Engineer: The target is a Nocardia recombinase family protein, possibly just one domain of it.

Target sequence: MIMLTIPAAIGYVRSDISGLRQQWDEIQIRSVARRLGYTLAKTIVSGPYTENPVQRLIDTVQTREAEAVIVPSADHFDGEVPTELVAVADVITVSPEQTYARWIIPPDAPADMGSR

Starting antibody Fv, numbered sequentially along each chain: VH: DVQLQESGPSLVKPSQTLSLTCSVTGDFNKGSYRSWIRKFPGNRLEYMGFVSYTGSTDYNPSLKSRISITRDTSKNQYYLDLNSVTTEDTATYYCANSSGDYWGQGTLVTVSA VL: DIVLTQSPATLSVTPGNSVSLSCRASQSIDNVLHWYQQKSHESPRLLIKYAKTLLSGIPSRFSGSGSGTDFTLSINSVETEDFGMYFCQQSFSSPETFGGGTKLEIK

Structure prediction before any mutation:
Amino acid sequence: MIMLTIPAAIGYVRSDISGLRQQWDEIQIRSVARRLGYTLAKTIVSGPYTENPVQRLIDTVQTREAEAVIVPSADHFDGEVPTELVAVADVITVSPEQTYARWIIPPDAPADMGSR
Amino acid sequence: DVQLQESGPSLVKPSQTLSLTCSVTGDFNKGSYRSWIRKFPGNRLEYMGFVSYTGSTDYNPSLKSRISITRDTSKNQYYLDLNSVTTEDTATYYCANSSGDYWGQGTLVTVSA
Amino acid sequence: DIVLTQSPATLSVTPGNSVSLSCRASQSIDNVLHWYQQKSHESPRLLIKYAKTLLSGIPSRFSGSGSGTDFTLSINSVETEDFGMYFCQQSFSSPETFGGGTKLEIK
């Protein structure tokens, strides 16, 4: 039997952004993952002094063969979802709920294509 | 280090809109959510809501019909508007970052005819 | 809404003695309970986050314990600067709520 049907997602949270609401943000990530049909493999928590947090997230996505990253909002990426992250996985924000789709964002894509 | 300071009128008439500003200086990207909390006479604290740097909001349901929290990132200022105030809105109003470790000094707003 | 009940409402203590302050939640909030100190005419000061984690710069005489519904803030050898109000806060569930406070005063 091959279990091919449940794609993996990685949660991502910056503890300095969530602050005291971190558990709430992690609960929302889990809820979105379940509703969208992902298995949440883990949630990565980065602090303000974490070195190269986006690259570490990319490495985890690739190691876990995750198809998506779920994050509370673009605030956790200092206001802008990294194009290098979207190159390796869908990025899903919780509030507002948006999907930055991996397949449709080549390096030179128009900026307005990331809002779907 | 982050510094927050509330400003606005200290007296508001019933039925008017209470409008306050939170000015943030220092490392203003740290704890990007900005919360508003108020303390009533009698030492009761109420969490009112927050706005994030990108504009996402979450409001206490008890205030949802009357509250608006906004920001101007170019000025690093965050705003509270509370509509249709009554004397029961008399309180000291604080802004705070999402980590809870930085608070403004608070501003007392009295709602009186 | 999750109700946090703090007891006692007022606690009188002689400096040098130790005290414990209680916060009880109306439902389990895991460890998502924070403690603040507020002195007269000052803003709240976060002492402890997530039930037990002491913030930088807070004296080691402060400690927190508990999980689920029952939480305790302990102050070993109370000092004169410790007098004031103490509030617990939960951020487990929206809306965030605060307890009614405990006043720590000199005996």

Analyst: Every structure and binding outcome here comes from computation, not experiment.

Engineer: The first design is VH S32→I + VH T54→H. S32 grazes target D16 and I17, while T54 packs against target A74, D75 and G79 and hydrogen-bonds to D75. Is it a predicted upgrade?

Analyst: No, a large downgrade, with no reliable pose. Histidine may fit poorly where threonine's small hydroxyl-bearing side chain meets D75, but either mutation could be responsible.

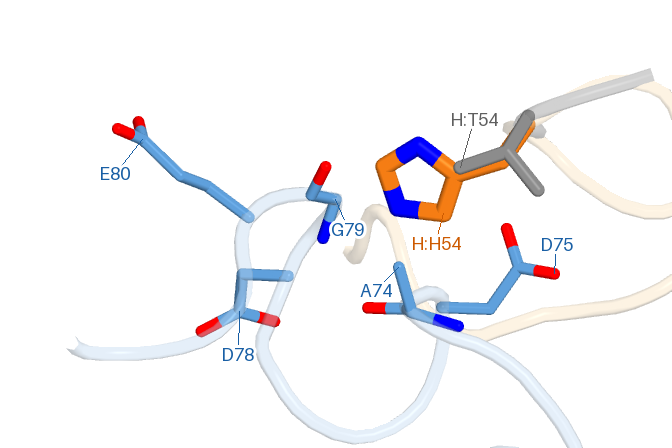
VH T54→H laid onto the earlier pose near target A74, D75 and G79, with the old side chain gray, the new one orange and target residues blue. Here and below, any dashes link polar atoms that lie close in one sampled model; a bond that most other predictions lack is treated as absent in the text.

Engineer: Next is VH S52→R + VL V32→L. S52 hydrogen-bonds to target D75, and V32 rests against target Q23. Is modelled binding tighter, looser or the same?

Analyst: Much looser, and the complex has no trustworthy arrangement. Arginine complements aspartate in charge but may be too long here. The leucine's share is unknown.

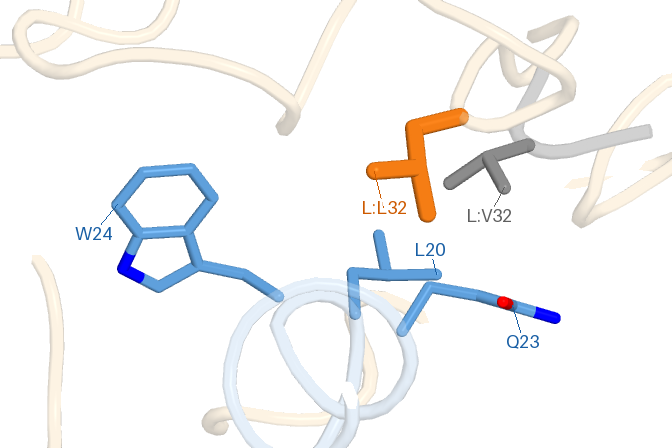
VL V32→L with target L20, Q23 and W24.

Engineer: VH Y33 lies against target I17 and R21. What is the predicted effect of Y33→E?

Analyst: Decline, a steep one. No convincing pose emerges. Glutamate might seem a partner for R21, but it gives up the ring's packing surface and probably brings negative charge near target D25 and D75.

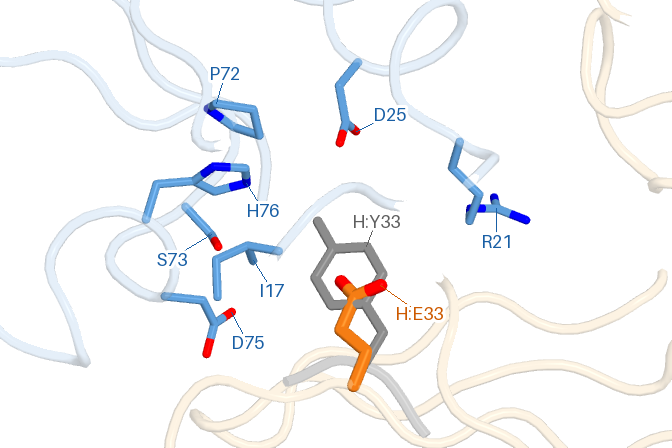
VH Y33→E laid onto the earlier pose near target I17, R21, D25 and D75.

Engineer: Take VH S32→N + VH S98→E. S32 brushes target D16 and I17, and S98 hydrogen-bonds to the backbone of target I17 and L20. Would that be expected to raise or lower binding?

Analyst: Lower it, most likely, and the pose becomes uncertain. A long, charged side chain may not fit so close to the target's backbone, though the two mutations can't be separated.

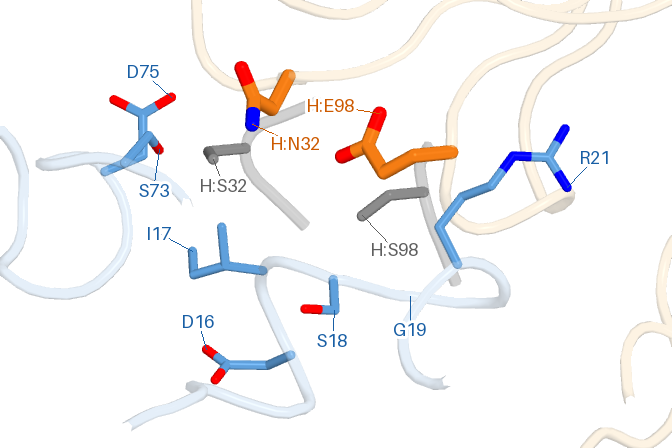
VH S98→E and VH S32→N with target D16, I17, S18 and G19.

Engineer: What about VH S56→Q + VL Y50→W? They currently hydrogen-bond to the backbone of target S95 and G19, respectively. Do the predictions call it an upgrade?

Analyst: Yes, and it becomes the baseline. Q56 hydrogen-bonds to target S95 and packs against S95 and P96. W50 trades its hydrogen bond for packing on target L20 and Q22, and VH Y53 gains contact with target G79. Both larger side chains plausibly cover more surface, but neither can take the credit alone.

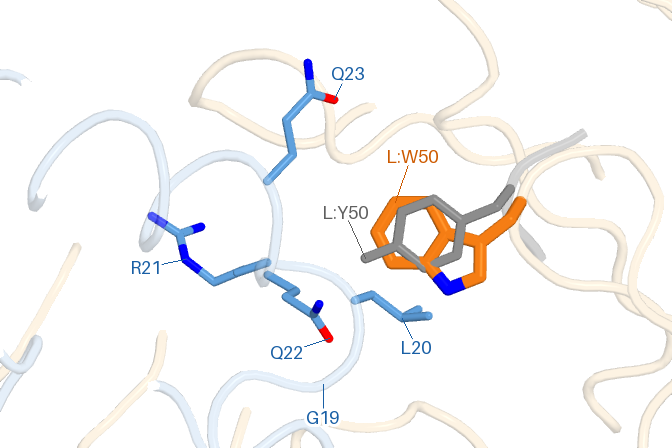
VL Y50→W with target G19, L20 and Q22.

Engineer: Now VH G31→S + VH G100→N. G31 only skims target I17, D75 and D78, and G100 skims target L20. What's the computed verdict: tighter, looser or the same?

Analyst: Looser. S31 packs on I17 and hydrogen-bonds to D78, and N100 touches L20, but VL W50 loses its packing on target L20 and Q22. Asparagine may be displacing the tryptophan, offsetting the new contacts.

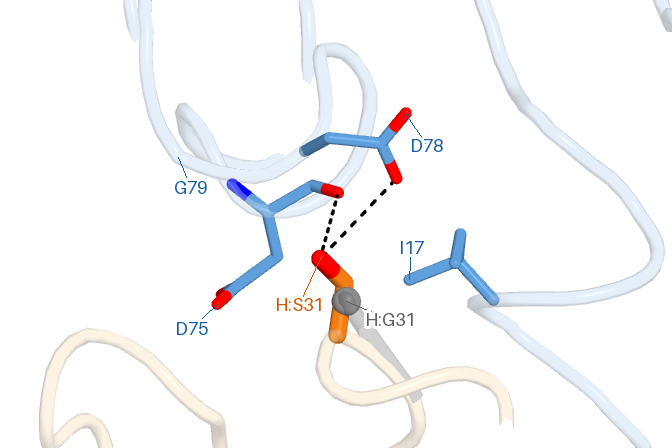
VH G31→S with target I17, D75 and D78.

Engineer: How about VH G31→Y alone, replacing that same lightly touching glycine? Give me the predicted consequence.

Analyst: Improvement, so this is the new baseline. Y31 spreads across target I17, D75, D78 and G79 and hydrogen-bonds to the D78 backbone. VH Y33 gains a hydrogen bond to target D25, VH S32 packs on I17, and VL K49 reaches target L20. Some contacts go, including VL D30's bond to target Q23, but the ring apparently fills space that glycine leaves empty.

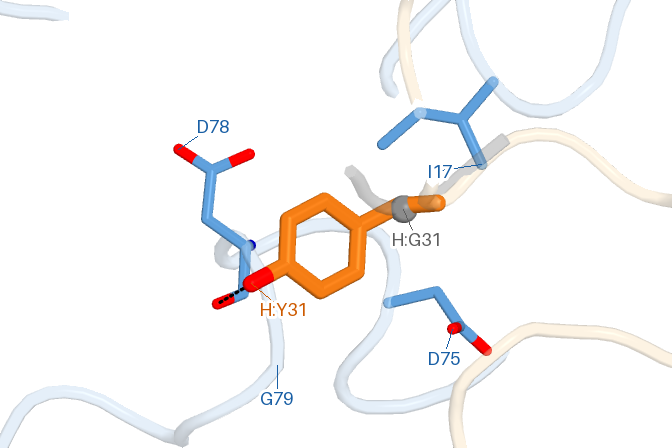
VH G31→Y with target I17, D75, D78 and G79.

Engineer: Consider VH Y33→H + VH T54→S. Y33 now packs on target I17, S18 and R21 and hydrogen-bonds to D25 and H76. T54 still holds target A74, D75 and G79. Should we expect binding to rise or fall?

Analyst: Fall, most likely. H33 only grazes I17 and D75, S54 hardly reaches D75, and VH Y53 loses its backbone bond to D75. Both replacements resemble the originals chemically, but seem too small to preserve the fit.

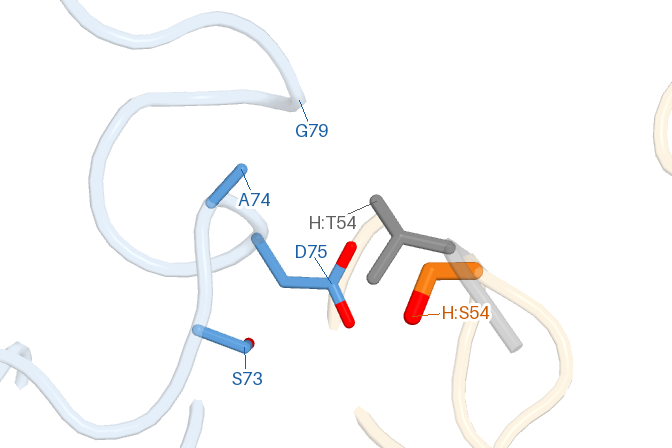
VH T54→S with target A74, D75 and G79.

Engineer: VH N29 hydrogen-bonds to target D16, and VH S32 packs on target I17. Is N29→F + S32→W a predicted upgrade?

Analyst: No, a major downgrade. F29 makes no lasting contact, W32 hydrogen-bonds to the D16 backbone instead of packing on I17, and VH Y33 leaves target S18. The two rings probably replace useful contacts without finding a pocket.

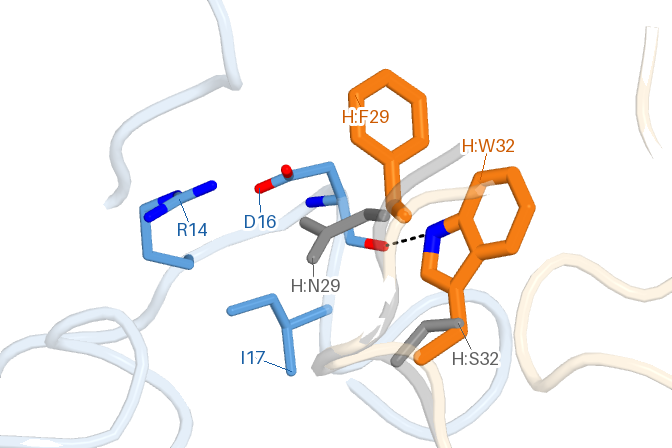
VH S32→W and VH N29→F with target R14, D16 and I17.

Engineer: VL V32→S changes the valine resting on target Q23. Tighter, looser or the same in the model?

Analyst: About the same, so the baseline keeps valine. Serine scarcely touches Q23, which suggests that this packing contributes little.

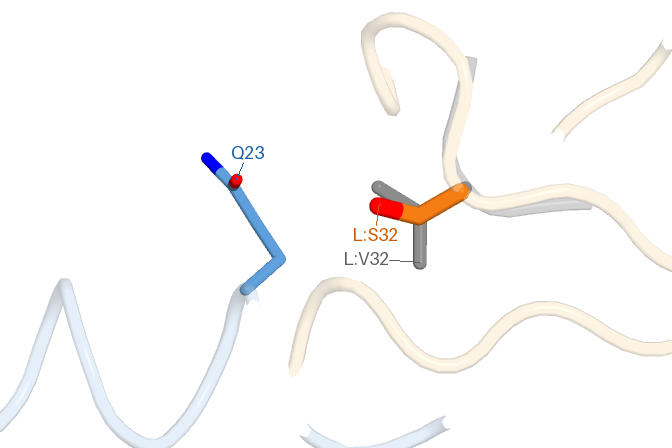
VL V32→S with target Q23.

Engineer: Then VH S98→D + VL S93→Y. S98 bonds to the backbone of target I17 and L20, while S93 just brushes target W24. A verdict on the predicted effect?

Analyst: Decline, and a severe one, with no dependable pose. This second acid at VH 98 again suggests a poor fit against the backbone, though the tyrosine may contribute.

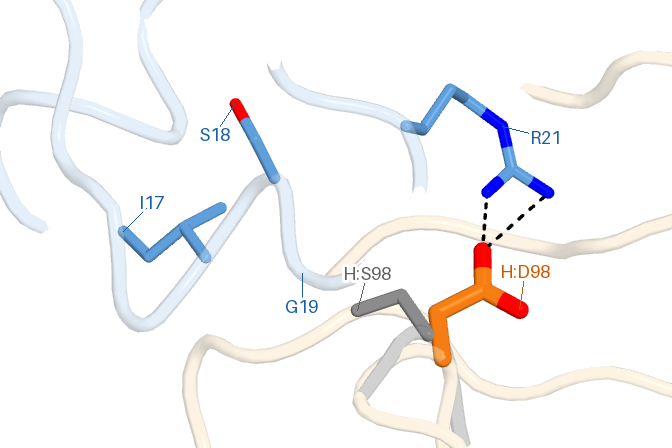
VH S98→D with target I17, S18, G19 and R21.

Engineer: And VH S98→R by itself, at that same backbone contact? Would it be expected to raise or lower binding?

Analyst: Lower it sharply, again without a credible pose. This time the position is isolated. Since designs with either charge fare badly, the site probably needs something small and neutral.

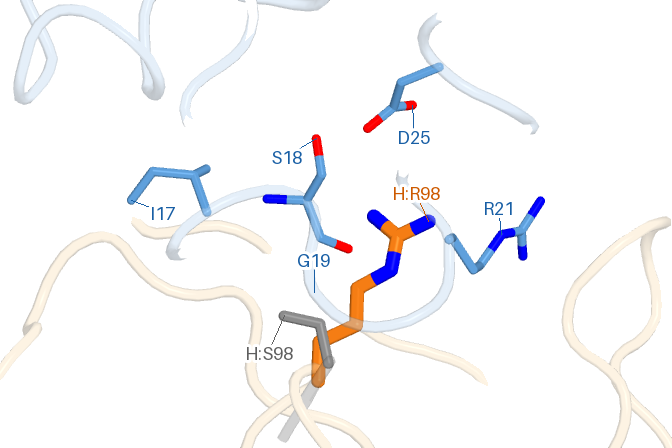
VH S98→R with target I17, S18, G19 and R21.

Engineer: VH S52→M replaces the serine that hydrogen-bonds to target D75. Is that an upgrade, as computed?

Analyst: No, a downgrade. Methionine packs on target S95, but the D75 bond disappears and VH T54 loses contact with target A74. A short hydrogen-bond donor seems to serve the carboxylate better than added hydrophobic bulk.

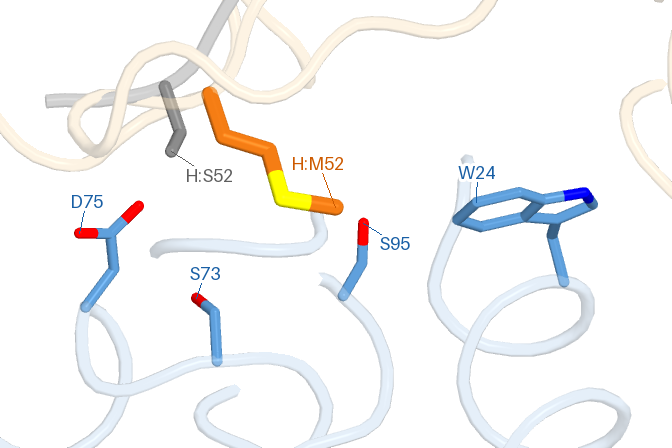
VH S52→M with target D75 and S95.

Engineer: Next, VH Y53→G + VL S91→T. Y53 hydrogen-bonds to target D75 through its own backbone, and S91 bonds to the backbone of target L20. What's the predicted verdict?

Analyst: Tighter, and both mutations join the baseline. Glycine keeps the D75 bond, which needs no side chain. Threonine keeps its bond and also packs on L20. VH Y31 loses target I17, but VH Y33 adds a backbone bond to I17 and packing on target D25, and VH F50 meets target W24. The extra methyl or a more flexible loop could improve the seating, but their effects aren't separated.

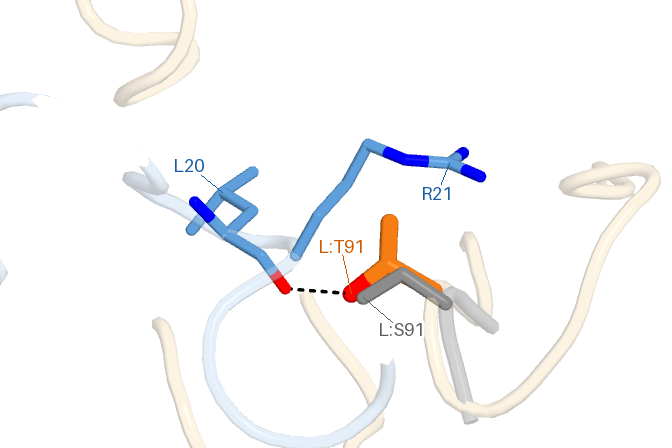
VL S91→T with target L20 and R21.

Engineer: On this baseline, VL V32 still lies against target Q23. What change is predicted for V32→S here?

Analyst: None, or close to it, so valine stays. Serine now hydrogen-bonds to Q23, and VL W50 also packs against that residue. Polar and nonpolar contacts seem roughly interchangeable here.

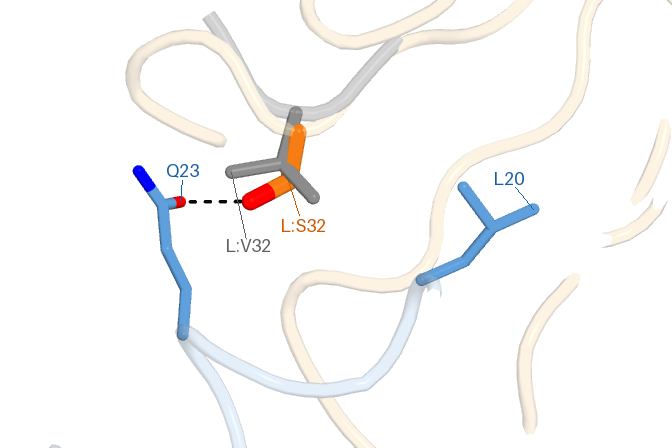
VL V32→S with target L20 and Q23.

Engineer: Take VH Y31→W + VH S52→D. Y31 covers target D75, D78 and G79 and bonds to the D78 backbone, while S52 bonds to D75. Is binding expected to go up or down?

Analyst: Down, by a lot. W31 retains the tyrosine's contacts, but D52 puts a negative charge beside D75, and VH Y33 loses its hold on target I17 and S18. Repulsion is the likelier cause, although tryptophan isn't cleared.

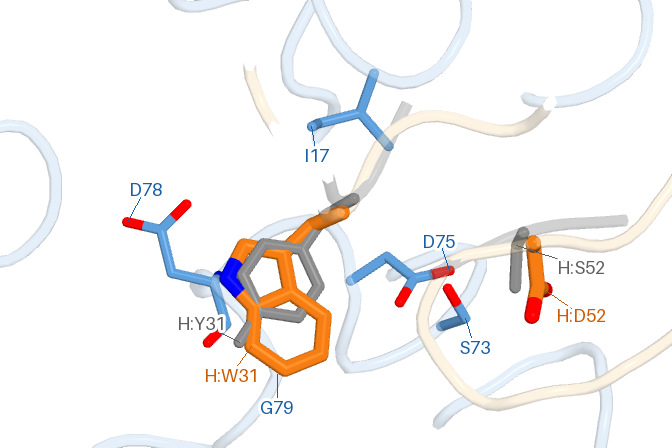
VH Y31→W and VH S52→D with target I17, D75, D78 and G79.

Engineer: VH Y31→A alone changes that same residue over target D75, D78 and G79. Is it a predicted upgrade?

Analyst: No, a large downgrade. Alanine makes no consistent contact, and VH Y33 loses its interactions with target D25 and its backbone bond to I17. The ring at 31 probably helps position the loop as well as covering the target.

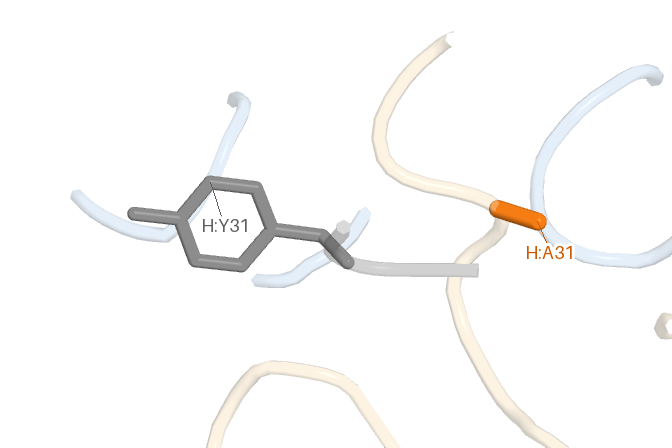
VH Y31→A, with the old binder laid onto the new pose and no target residue close enough to draw.

Engineer: What about VH Y31→R + VL K52→S? Y31 has those same contacts, and K52 has no stable contact with the target. Tighter, looser or the same in the predictions?

Analyst: Much looser. R31 keeps the packing and the backbone bond and adds a salt bridge to target D75, while VL S52 stays out of contact. VH T54 loses target A74, and VL F92 loses target I27. These contacts don't explain so large a drop, and neither mutation is isolated.

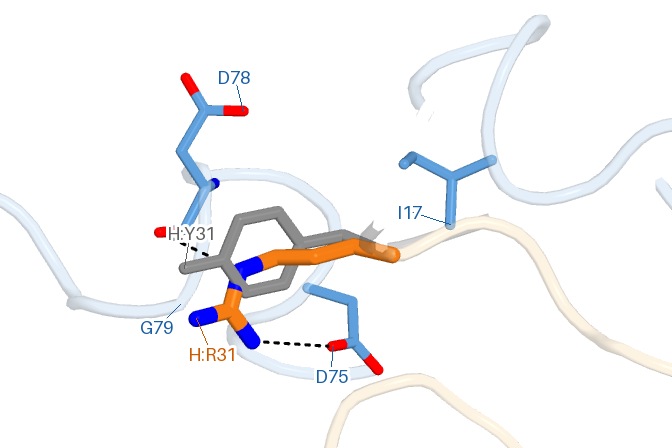
VH Y31→R with target I17, D75, D78 and G79.

Engineer: Which design is best overall?

Analyst: The one carrying VH G31→Y + VH Y53→G + VH S56→Q + VL Y50→W + VL S91→T. It is predicted to bind far better than the start, with a confidently modelled interface.

Its sequences: VH: DVQLQESGPSLVKPSQTLSLTCSVTGDFNKYSYRSWIRKFPGNRLEYMGFVSGTGQTDYNPSLKSRISITRDTSKNQYYLDLNSVTTEDTATYYCANSSGDYWGQGTLVTVSA VL: DIVLTQSPATLSVTPGNSVSLSCRASQSIDNVLHWYQQKSHESPRLLIKWAKTLLSGIPSRFSGSGSGTDFTLSINSVETEDFGMYFCQQTFSSPETFGGGTKLEIK

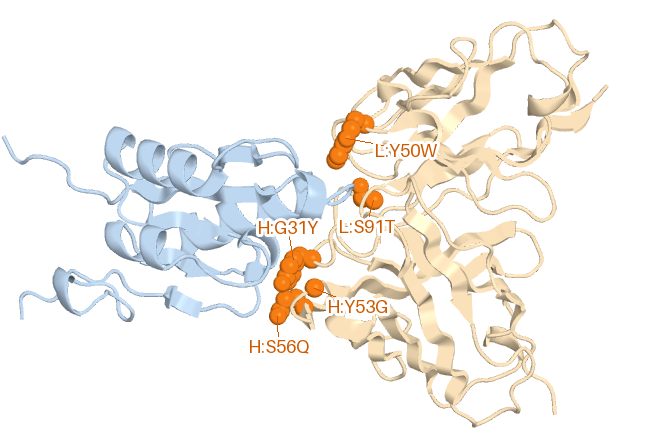
The whole final complex, with the target pale blue, the binder pale orange and side chains that differ from the start as orange spheres.

Engineer: So what does this target want from a binder?

Analyst: Around target D75, the predictions favor small, neutral hydrogen-bond donors, namely VH S52 and T54, plus the backbone of VH 53. They favor tyrosine at VH 31, covering target D75, D78 and G79, and at VH 33, packing on target I17 and bonding to D25 and H76.

Along target I17 to R21, they favor a small serine at VH 98. In the best design, VL H34, K49, W50 and T91 surround target L20, while VH F50 and a salt bridge from VL E96 hold target R21. VH Q56 reaches target S95 and P96, and VL 32 accepts valine or serine.

The predictions argue against shrinking VH 31 or 33, placing charge or bulk at VH 52 or 98, and adding large rings at VH 29 and 32 together. An extra salt bridge or hydrogen bond doesn't by itself make a better predicted binder.